The target is the CRC domain-containing protein from Rotaria, possibly a single domain of it.

Target sequence: MLNEEYSNNTEQRKTNKKTNYEKKKKTKKCNCRSGCSKRSCYCYKSNRGCDSSCGCDSSCQNLFNHLDYFFGKDSKCTAHPCFVDWLVKNVKTADRLQTIDREALQQKIMNCGRFSELSDDEDFQKWSKKWNRIEANEKLGHIQKFFRMLLSDDATMHYYSFCNDDLAEDDCDWHCTICKTCRDWREWHCDGCNKCAYGTTLPCQRCERKNQMFSFW

Starting binder sequence: MKDYRDFFGDPLFREVDELIKKAFRLVFRLMRKIKKSGNKEFRDELSRLQVKLIMADYEFFRELDNREIIERLKDELEEIIEELKEILEKLRQ

Structure prediction before any mutation:
């Protein structure tokens, strides 16, 4: 009985992960009348914008409708999970999003400690050469290209981590959307204790200890 | 039981953790450069260093409270990083 329950819980975790991935692809809509800036809005809760199929009104403050502020009008880009959590925590609404100084954000990112490591990236070499010669009327679009390279989920191998205030690499680093912090490749999120754990084995040490304690009773 | 990060009040442990991160970042960067260029000259050397790095990381995780071993790992990781940087420089030529 207990072994079957443990085995069923492990299979349920694997099933839930696949189900969550498939739900990520579904189109959902809301009927909010309170601004679409809280977790009661299905769209906002899912880190997605509202569209014309939603029942929300002109008071909609879903900040995910306005990511073109950072990524430009051809905004097929989705925000990197680390940027999403930073926006939700610090910006919250569409009105506040427009108060972010994009040049200041770009400069903050360019001043991070590992920024010089991008000098070996061909796309950033091109970006940097053009930036040095940029005309004022092209500046905003080029800043938006910079954000697509480092703050979008479609970025290459590098992203900016607001958790670490420094560059990260998708080969080495990832952002845990449950713990809301960036982790390295040695860490993983354990569903059993709902915390990130270090190491490569299942179950994590905390869950394994709990099983051993119950065995002594 | 204490979390892995509970040991990072000690600057030595933070330093070794950062060396492990640096070394893996170099390995991943080199793997991308080799794949893009098709240059197979350094594949075996990189693989050997990667195995050394994986074993060092495993030993670090197992020996968190053994300062003598952590100090040895620091020296070993610094050597691995220097060898990785040499490969990176040779690929630029």
């Amino acid at each position: 009985m207990l072994n079957e329950e443990y085995s069923n819980n492990t299979e349920q975790r694997k099933t839930n992960k696949k189900t969550n991935y498939e739900k990520k692809k579904k189109t959902k809509k809301c009927n909010c009348r309170s601004g679409c800036s809280k977790r009661s809005c299905y769209c906002y809760k899912s880190n997605r914008g509202c569209d014309s199929s939603c029942g929300c009104d002109s008071s909609c403050q879903n900040l995910f409708n306005h990511l073109d502020y950072f990524f430009g009008k051809d905004s097929k880009c989705t925000a990197h999970p680390c940027f999403v959590d930073w926006l939700v925590k610090n910006v919250k609404t569409a009105d506040r999003l427009q108060t972010i100084d994009r040049e200041a954000l770009q400069q903050k990112i360019m001043n991070c400690g590992r920024f010089s490591e991008l000098s070996d990236d061909e796309d950033f070499q091109k970006w940097s050469k053009k930036w040095n010669r940029i005309e004022a009327n092209e500046k905003l679009g080029h800043i938006q290209k910079f954000f697509r390279m480092l703050l979008s989920d479609d970025a290459t191998m590098h992203y900016y981590s607001f958790c670490n205030d420094d560059l990260a690499e998708d080969d080495c680093d990832w952002h845990c959307t449950i713990c809301k912090t960036c982790r390295d490749w040695r860490e993983w999120h354990c569903d059993g204790c709902n915390k990130c754990a270090y190491g490569t084995t299942l179950p994590c040490q905390r869950c394994e200890r709990k099983n051993q304690m119950f065995s002594f009773w | 039981m204490k979390d892995y990060r509970d040991f990072f009040g000690d600057p030595l442990f933070r330093e070794v953790d950062e060396l492990i991160k640096k070394a893996f970042r170099l390995v991943f960067r080199l793997m991308r450069k080799i794949k893009k260029s098709g240059n197979k000259e350094f594949r075996d050397e990189l693989s050997r260093l990667q195995v050394k790095l994986i074993m060092a990381d495993y030993e670090f995780f197992r020996e968190l409270d053994n300062r003598e071993i952590i100090e040895r790992l620091k020296d070993e990781l610094e050597e691995i990083i220097e060898e990785l940087k040499e490969i990176l420089e040779k690929l630029r030529q």

All structures and binding effects described here are computational predictions, and none is an experimental measurement.

## Design 1: Phe60Arg

Problem: How does Phe60Arg, in the binder's third helix, affect binding?

Solution: The design is predicted to bind about as well as the parent sequence, which is retained. Phe60 has no steady target contact. Arginine puts a positive charge near target Arg186, while binder Arg32 gains packing against target Asp171. Any repulsion appears small or offset.

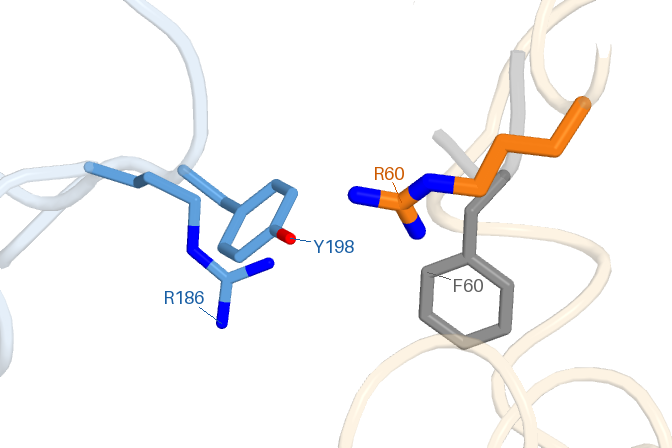
Phe60Arg with target Arg186 and Tyr198, showing the old side chain in gray, the new one in orange and target residues in blue. Throughout, dashed lines are the polar contacts of just the one model drawn; a bond that most other predictions lack is treated as absent in the text.

## Design 2: Tyr58Leu

Problem: What follows from Tyr58Leu in the same helix?

Solution: This design is predicted to bind better and becomes the parent sequence. Tyr58 has no lasting target contact, and leucine only grazes target Glu5 and Thr200. Elsewhere, binder Arg5 gains a hydrogen bond to the backbone of target Cys196, and binder Ile20 and Ile54 pack against target Arg186 and Leu2, respectively. The compact, branched side chain may help the surrounding interface settle.

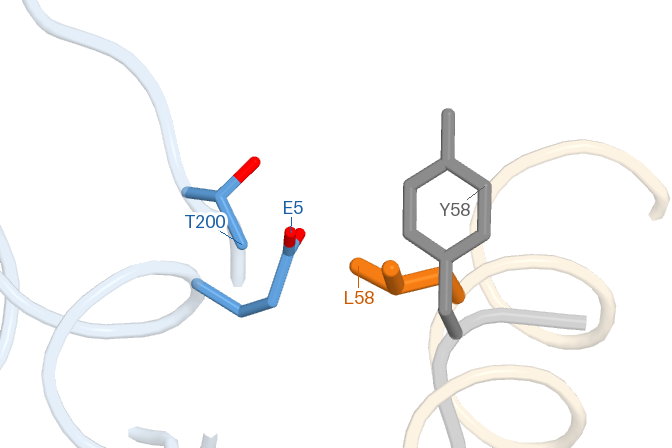
Tyr58Leu with target Glu5 and Thr200.

## Design 3: Asp3Gln

Problem: What does Asp3Gln do in the binder's N-terminal loop?

Solution: The design is predicted to bind worse, so Asp3 stays. Aspartate packs against target Arg206 and forms a salt bridge with it. Neutral glutamine packs against target Gln205 and Arg206 but cannot supply the charge pairing, which probably explains the loss. Binder Arg5 also loses its hydrogen bond to target Cys196.

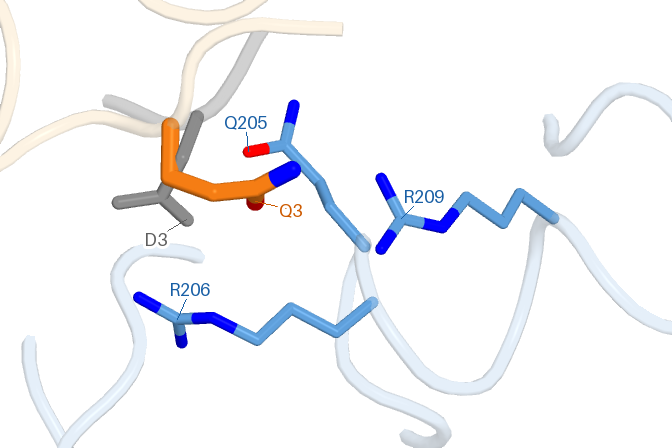
Asp3Gln with target Gln205, Arg206 and Arg209.

## Design 4: Arg29Glu

Problem: How does the charge reversal Arg29Glu, in the binder's second helix, fare?

Solution: It is predicted to bind far worse and is discarded. Arg29 forms a salt bridge with target Asp120. With glutamate, the complex cannot be modelled reliably, so the new contacts are unknown. A likely cause is that attraction to Asp120 turns into repulsion.

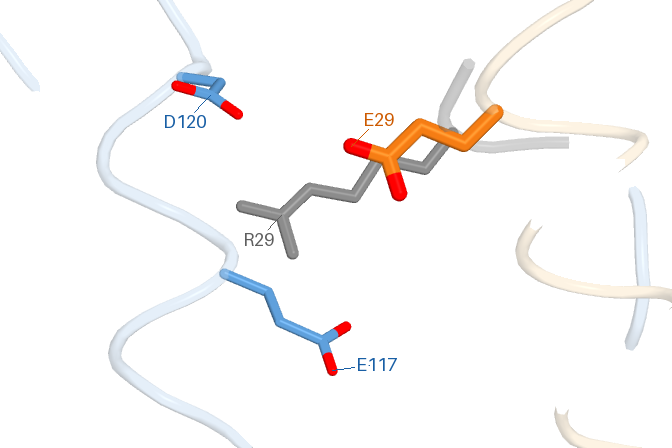
Arg29Glu with target Glu117 and Asp120.

## Design 5: Lys21Asp

Problem: What happens with Lys21Asp, also in the second helix?

Solution: The design is predicted to bind far worse, and Lys21 is kept. Lysine packs against target Asp184, although it lies near the positive target Arg186. Aspartate forms a hydrogen bond to target Trp185 but brings a negative charge close to Asp184. The binder shifts, making some new contacts while losing the salt bridge from its Asp3 to target Arg206. Repulsion from Asp184 may drive this movement.

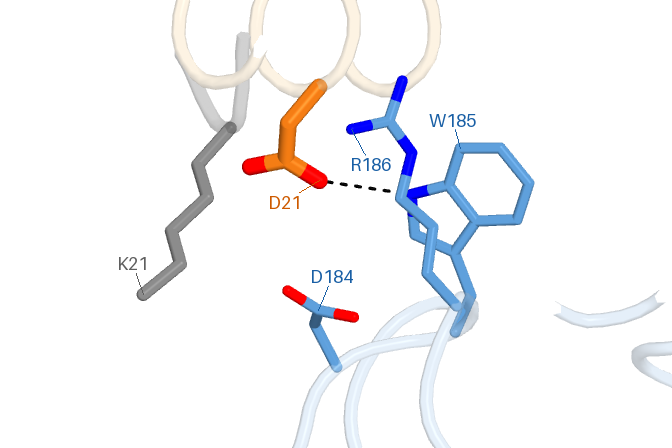
Lys21Asp with target Asp184, Trp185 and Arg186.

## Design 6: Phe24His

Problem: How does Phe24His, in the middle of the second helix, compare with the parent sequence?

Solution: It is predicted to bind far worse and is dropped. Phe24 packs against target Tyr6 and Trp185, whereas histidine keeps only Trp185. Target Arg186 also loses its packing with binder Ile20 and its salt bridge with binder Asp57. The smaller, more polar ring probably fills this aromatic site less well.

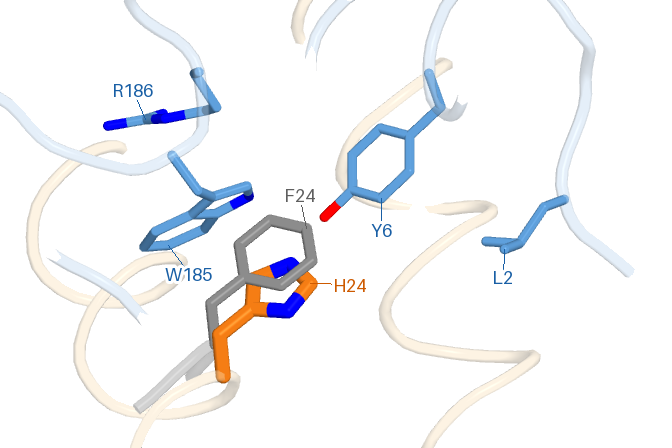
Phe24His with target Leu2, Tyr6, Trp185 and Arg186.

## Design 7: Phe24Gln

Problem: What is the effect of Phe24Gln at that position?

Solution: This design is predicted to bind worse, leaving the parent sequence unchanged. Glutamine packs against target Trp185 but loses phenylalanine's contact with target Tyr6. Binder Ile20 and Lys21 gain contact with Trp185 as binder Phe28 loses it, and binder Arg32 loses a salt bridge to target Glu169. A flexible amide seems a poor substitute for a broad nonpolar ring.

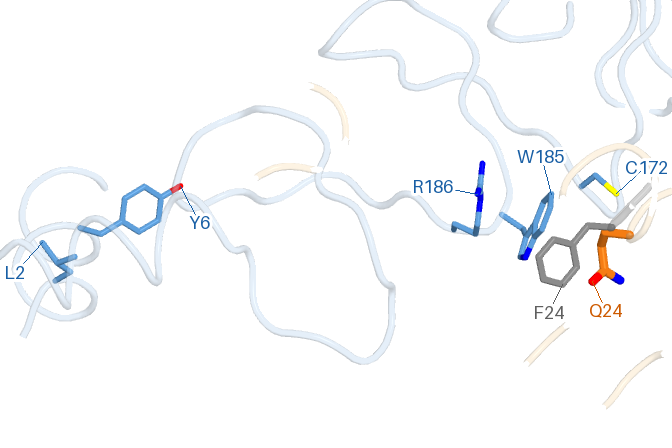
Phe24Gln with target Leu2, Tyr6, Cys172, Trp185 and Arg186.

## Design 8: Leu58Ala

Problem: How does Leu58Ala, in the binder's third helix, affect the design?

Solution: The design is predicted to bind worse, so leucine remains. Leu58 lightly brushes target Glu5 and Thr200, while alanine holds no steady contact. Binder Lys21 also stops packing against target Asp184. A methyl group may be too small to support this edge of the interface.

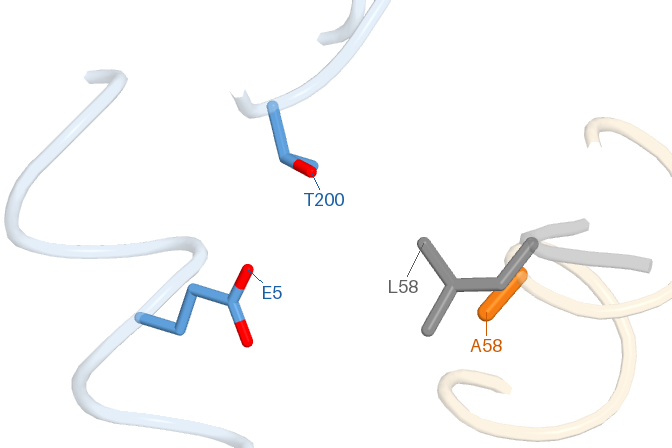
Leu58Ala with target Glu5 and Thr200.

## Design 9: Leu58Val

Problem: What does Leu58Val do instead?

Solution: Predicted binding is essentially unchanged, and the parent sequence keeps Leu58. Valine retains the light contact with target Glu5 but not with target Thr200. Binder Lys21 again loses its packing on target Asp184, so that loss alone is unlikely to explain alanine's result. A medium-sized, branched hydrophobic residue appears to suit position 58.

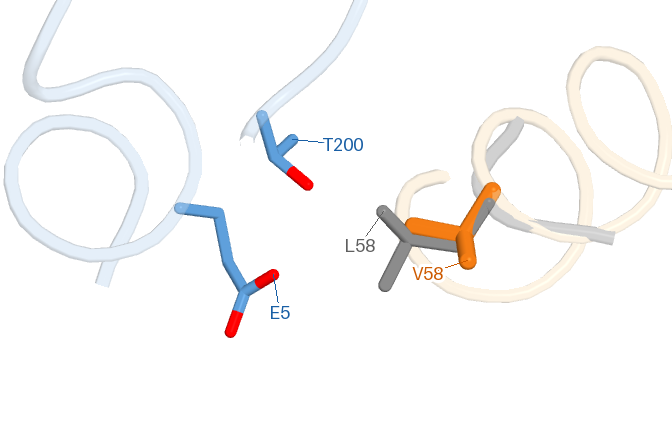
Leu58Val with target Glu5 and Thr200.

## Design 10: Arg25Phe

Problem: What results from Arg25Phe in the binder's second helix?

Solution: The design is predicted to bind far worse and is set aside. Arg25 packs against target Arg114 despite their like charges, and phenylalanine yields no dependable model of the complex. These contacts do not explain the loss. Arginine may suit the wider acidic surroundings, since it forms a salt bridge with target Asp173 in the starting design.

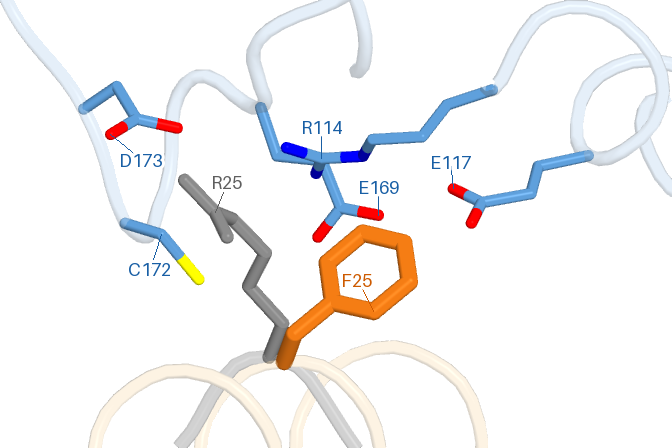
Arg25Phe with target Arg114, Glu117, Glu169, Cys172 and Asp173.

## Design 11: Gln50His

Problem: How does Gln50His, in the binder's third helix, perform?

Solution: It is predicted to bind worse, and Gln50 stays. Glutamine makes a glancing contact with target Leu2, which histidine does not maintain. Binder Ile20 loses its packing on target Arg186, binder Lys21 moves from target Asp184 to Trp185, and binder Leu58 packs against target Thr200. The small local change offers no clear explanation, so the cost may lie in these rearrangements.

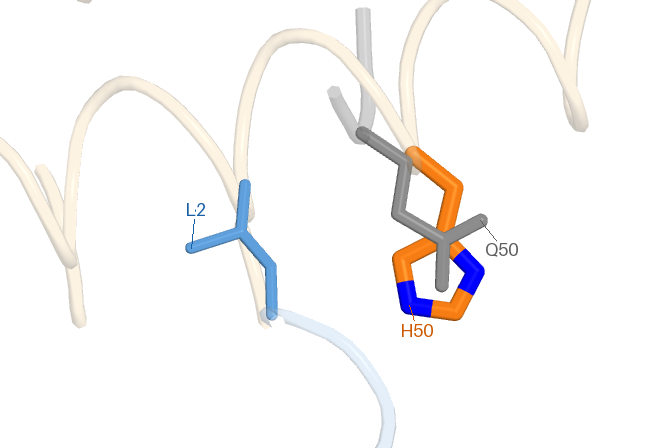
Gln50His with target Leu2.

## Design 12: Phe61Gln

Problem: What is the effect of Phe61Gln, near the end of the third helix?

Solution: The design is predicted to bind better and becomes the parent sequence. Phe61 packs against target Tyr198, Gly199 and Gln205. Glutamine gives up Gln205, keeps the other packing and adds a hydrogen bond to the backbone of target Thr200. Binder Phe60 also gains contact with Tyr198. The amide probably helps by pairing with a loop backbone group, which a phenyl ring cannot do.

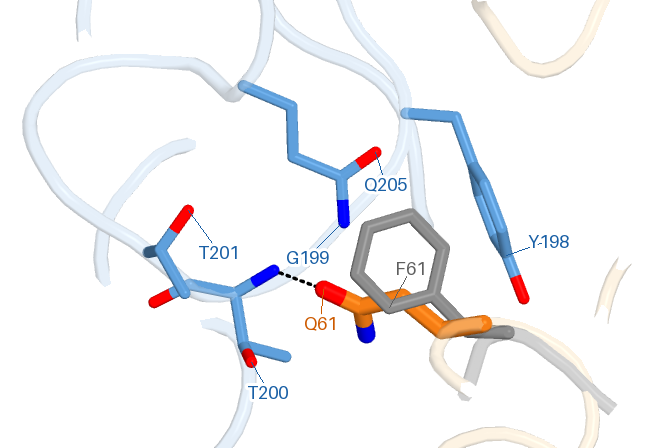
Phe61Gln with target Tyr198, Gly199, Thr200, Thr201 and Gln205.

## Design 13: Phe24His

Problem: How does Phe24His fare now that the parent sequence carries Gln61?

Solution: Once again the design is predicted to bind far worse and is dropped. Here Phe24 packs against target Leu2, Tyr6 and Arg186. Histidine instead forms a hydrogen bond to Tyr6 and packs against target Trp185, while binder Met1, Ile20 and Lys21 lose packing contacts. The hydrogen bond apparently cannot make up for the lost packing.

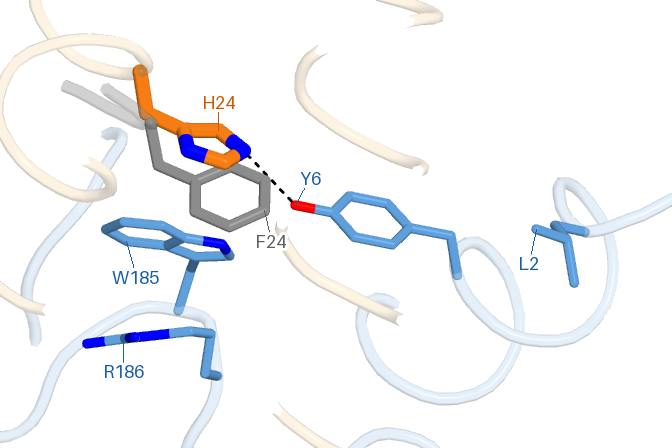
Phe24His with target Leu2, Tyr6, Trp185 and Arg186.

## Design 14: Phe24Met

Problem: What happens with Phe24Met, which puts a flexible nonpolar chain at this site?

Solution: This design is predicted to bind worse, so Phe24 remains. Methionine packs against target Trp185 but loses phenylalanine's contacts with target Leu2, Tyr6 and Arg186. Binder Ile20 and Lys21 shift onto Trp185, and binder Phe28 loses contact with it. Together with histidine and glutamine, this suggests that the site needs the shape of the phenyl ring as well as its hydrophobicity.

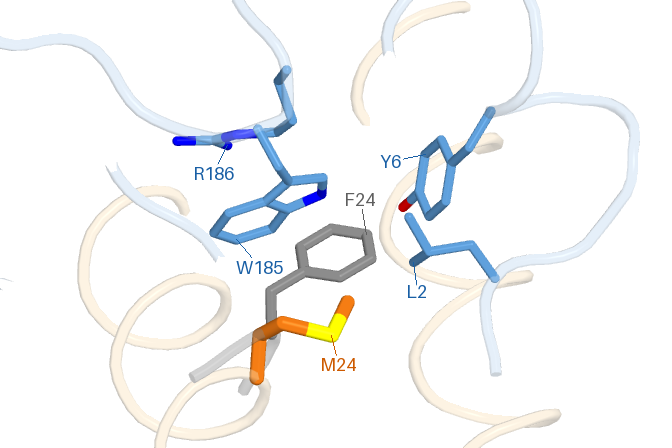
Phe24Met with target Leu2, Tyr6, Trp185 and Arg186.

## Design 15: Arg5Tyr

Problem: What does Arg5Tyr do in the binder's first helix?

Solution: The design is predicted to bind better and is adopted as the parent sequence. Arg5 forms a salt bridge with target Glu187 but sits near the positive target Arg183. Tyrosine forms a hydrogen bond to Glu187 and packs against it and target Cys196 and Ala197. Added packing and relief of repulsion probably outweigh the loss of the salt bridge and of binder Phe60's contact with target Tyr198.

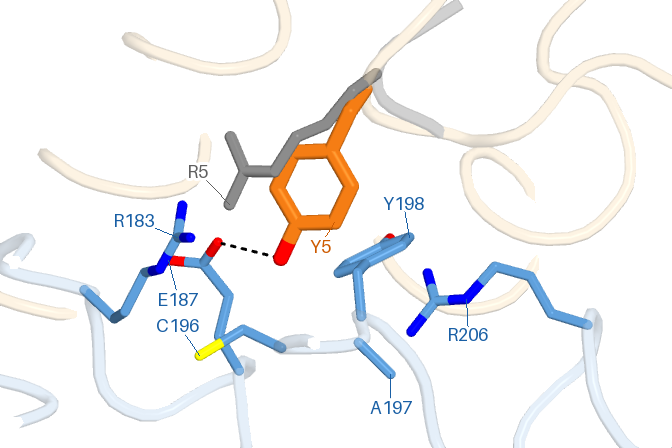
Arg5Tyr with target Arg183, Glu187, Cys196, Ala197 and Tyr198.

## Design 16: Met55Ala

Problem: How does Met55Ala, in the binder's third helix, affect binding?

Solution: The design is predicted to bind much like the parent sequence, which is retained. Neither methionine nor alanine makes steady contact with the target, so this side chain seems to contribute little to the interface.

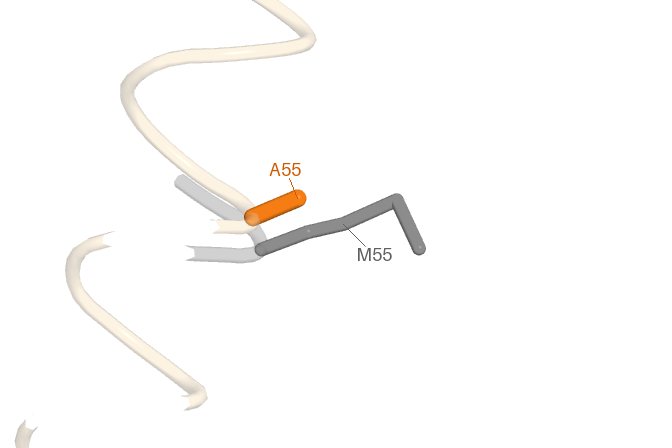
Met55Ala, with no target residue close enough to be drawn.

## Design 17: Leu64Met

Problem: What follows from Leu64Met, in the loop after the binder's third helix?

Solution: Predicted binding stays about the same, and Leu64 is kept. Leucine has no steady target contact, while methionine just reaches target Tyr198 and Gln205. Binder Asp57 gains packing against target Arg186. These additions appear too minor to matter.

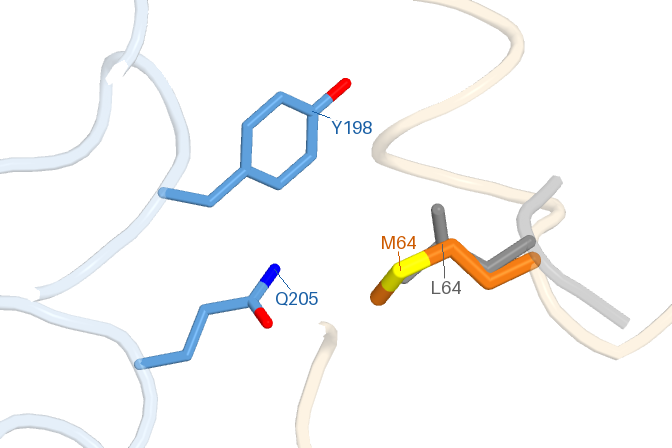
Leu64Met with target Tyr198 and Gln205.

## What the predictions favor

The best sequence is design 15, which carries Tyr58Leu, Phe61Gln and Arg5Tyr. It is predicted to bind far better than the starting design, and its interface is modelled with confidence.

Final binder sequence: MKDYYDFFGDPLFREVDELIKKAFRLVFRLMRKIKKSGNKEFRDELSRLQVKLIMADLEFQRELDNREIIERLKDELEEIIEELKEILEKLRQ

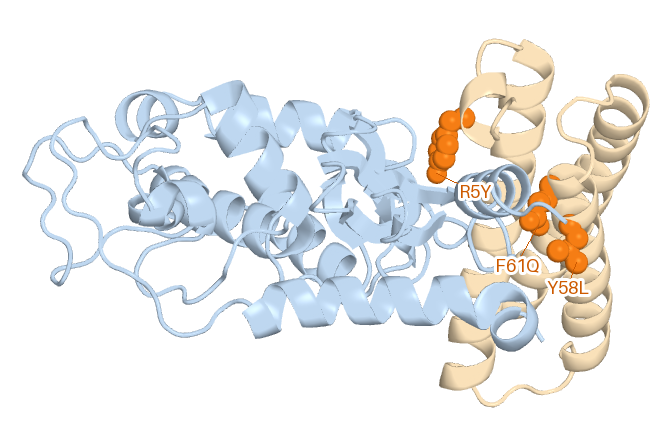
The whole final complex, with the target in pale blue, the binder in pale orange and side chains that differ from the start as orange spheres.

At the center of the interface, the predictions favor phenylalanine at binder position 24, packed against target Leu2, Tyr6, Trp185 and Arg186. Binder Ile20, Phe28 and Ile54 add nonpolar packing around it, and Asp17 and Asp57 pair with target Arg186, although no substitution tests these residues.

Toward the edges, the favored side chains combine packing with hydrogen bonding: binder Tyr5 against target Glu187, Cys196 and Ala197, and binder Gln61 against target Tyr198 to Thr200. Position 58 does best with a medium-sized branched residue, leucine or valine, and position 50 prefers glutamine to histidine. Positions 55, 60 and 64 tolerate the substitutions tried.

The predictions also favor keeping binder Asp3 opposite target Arg206, Lys21 beside target Asp184, Arg29 opposite target Asp120, and Arg25 despite its proximity to target Arg114. They argue against neutralizing position 3, placing acidic residues at 21 or 29, putting phenylalanine at 25, or trading the ring of Phe24 for a more polar or flexible side chain.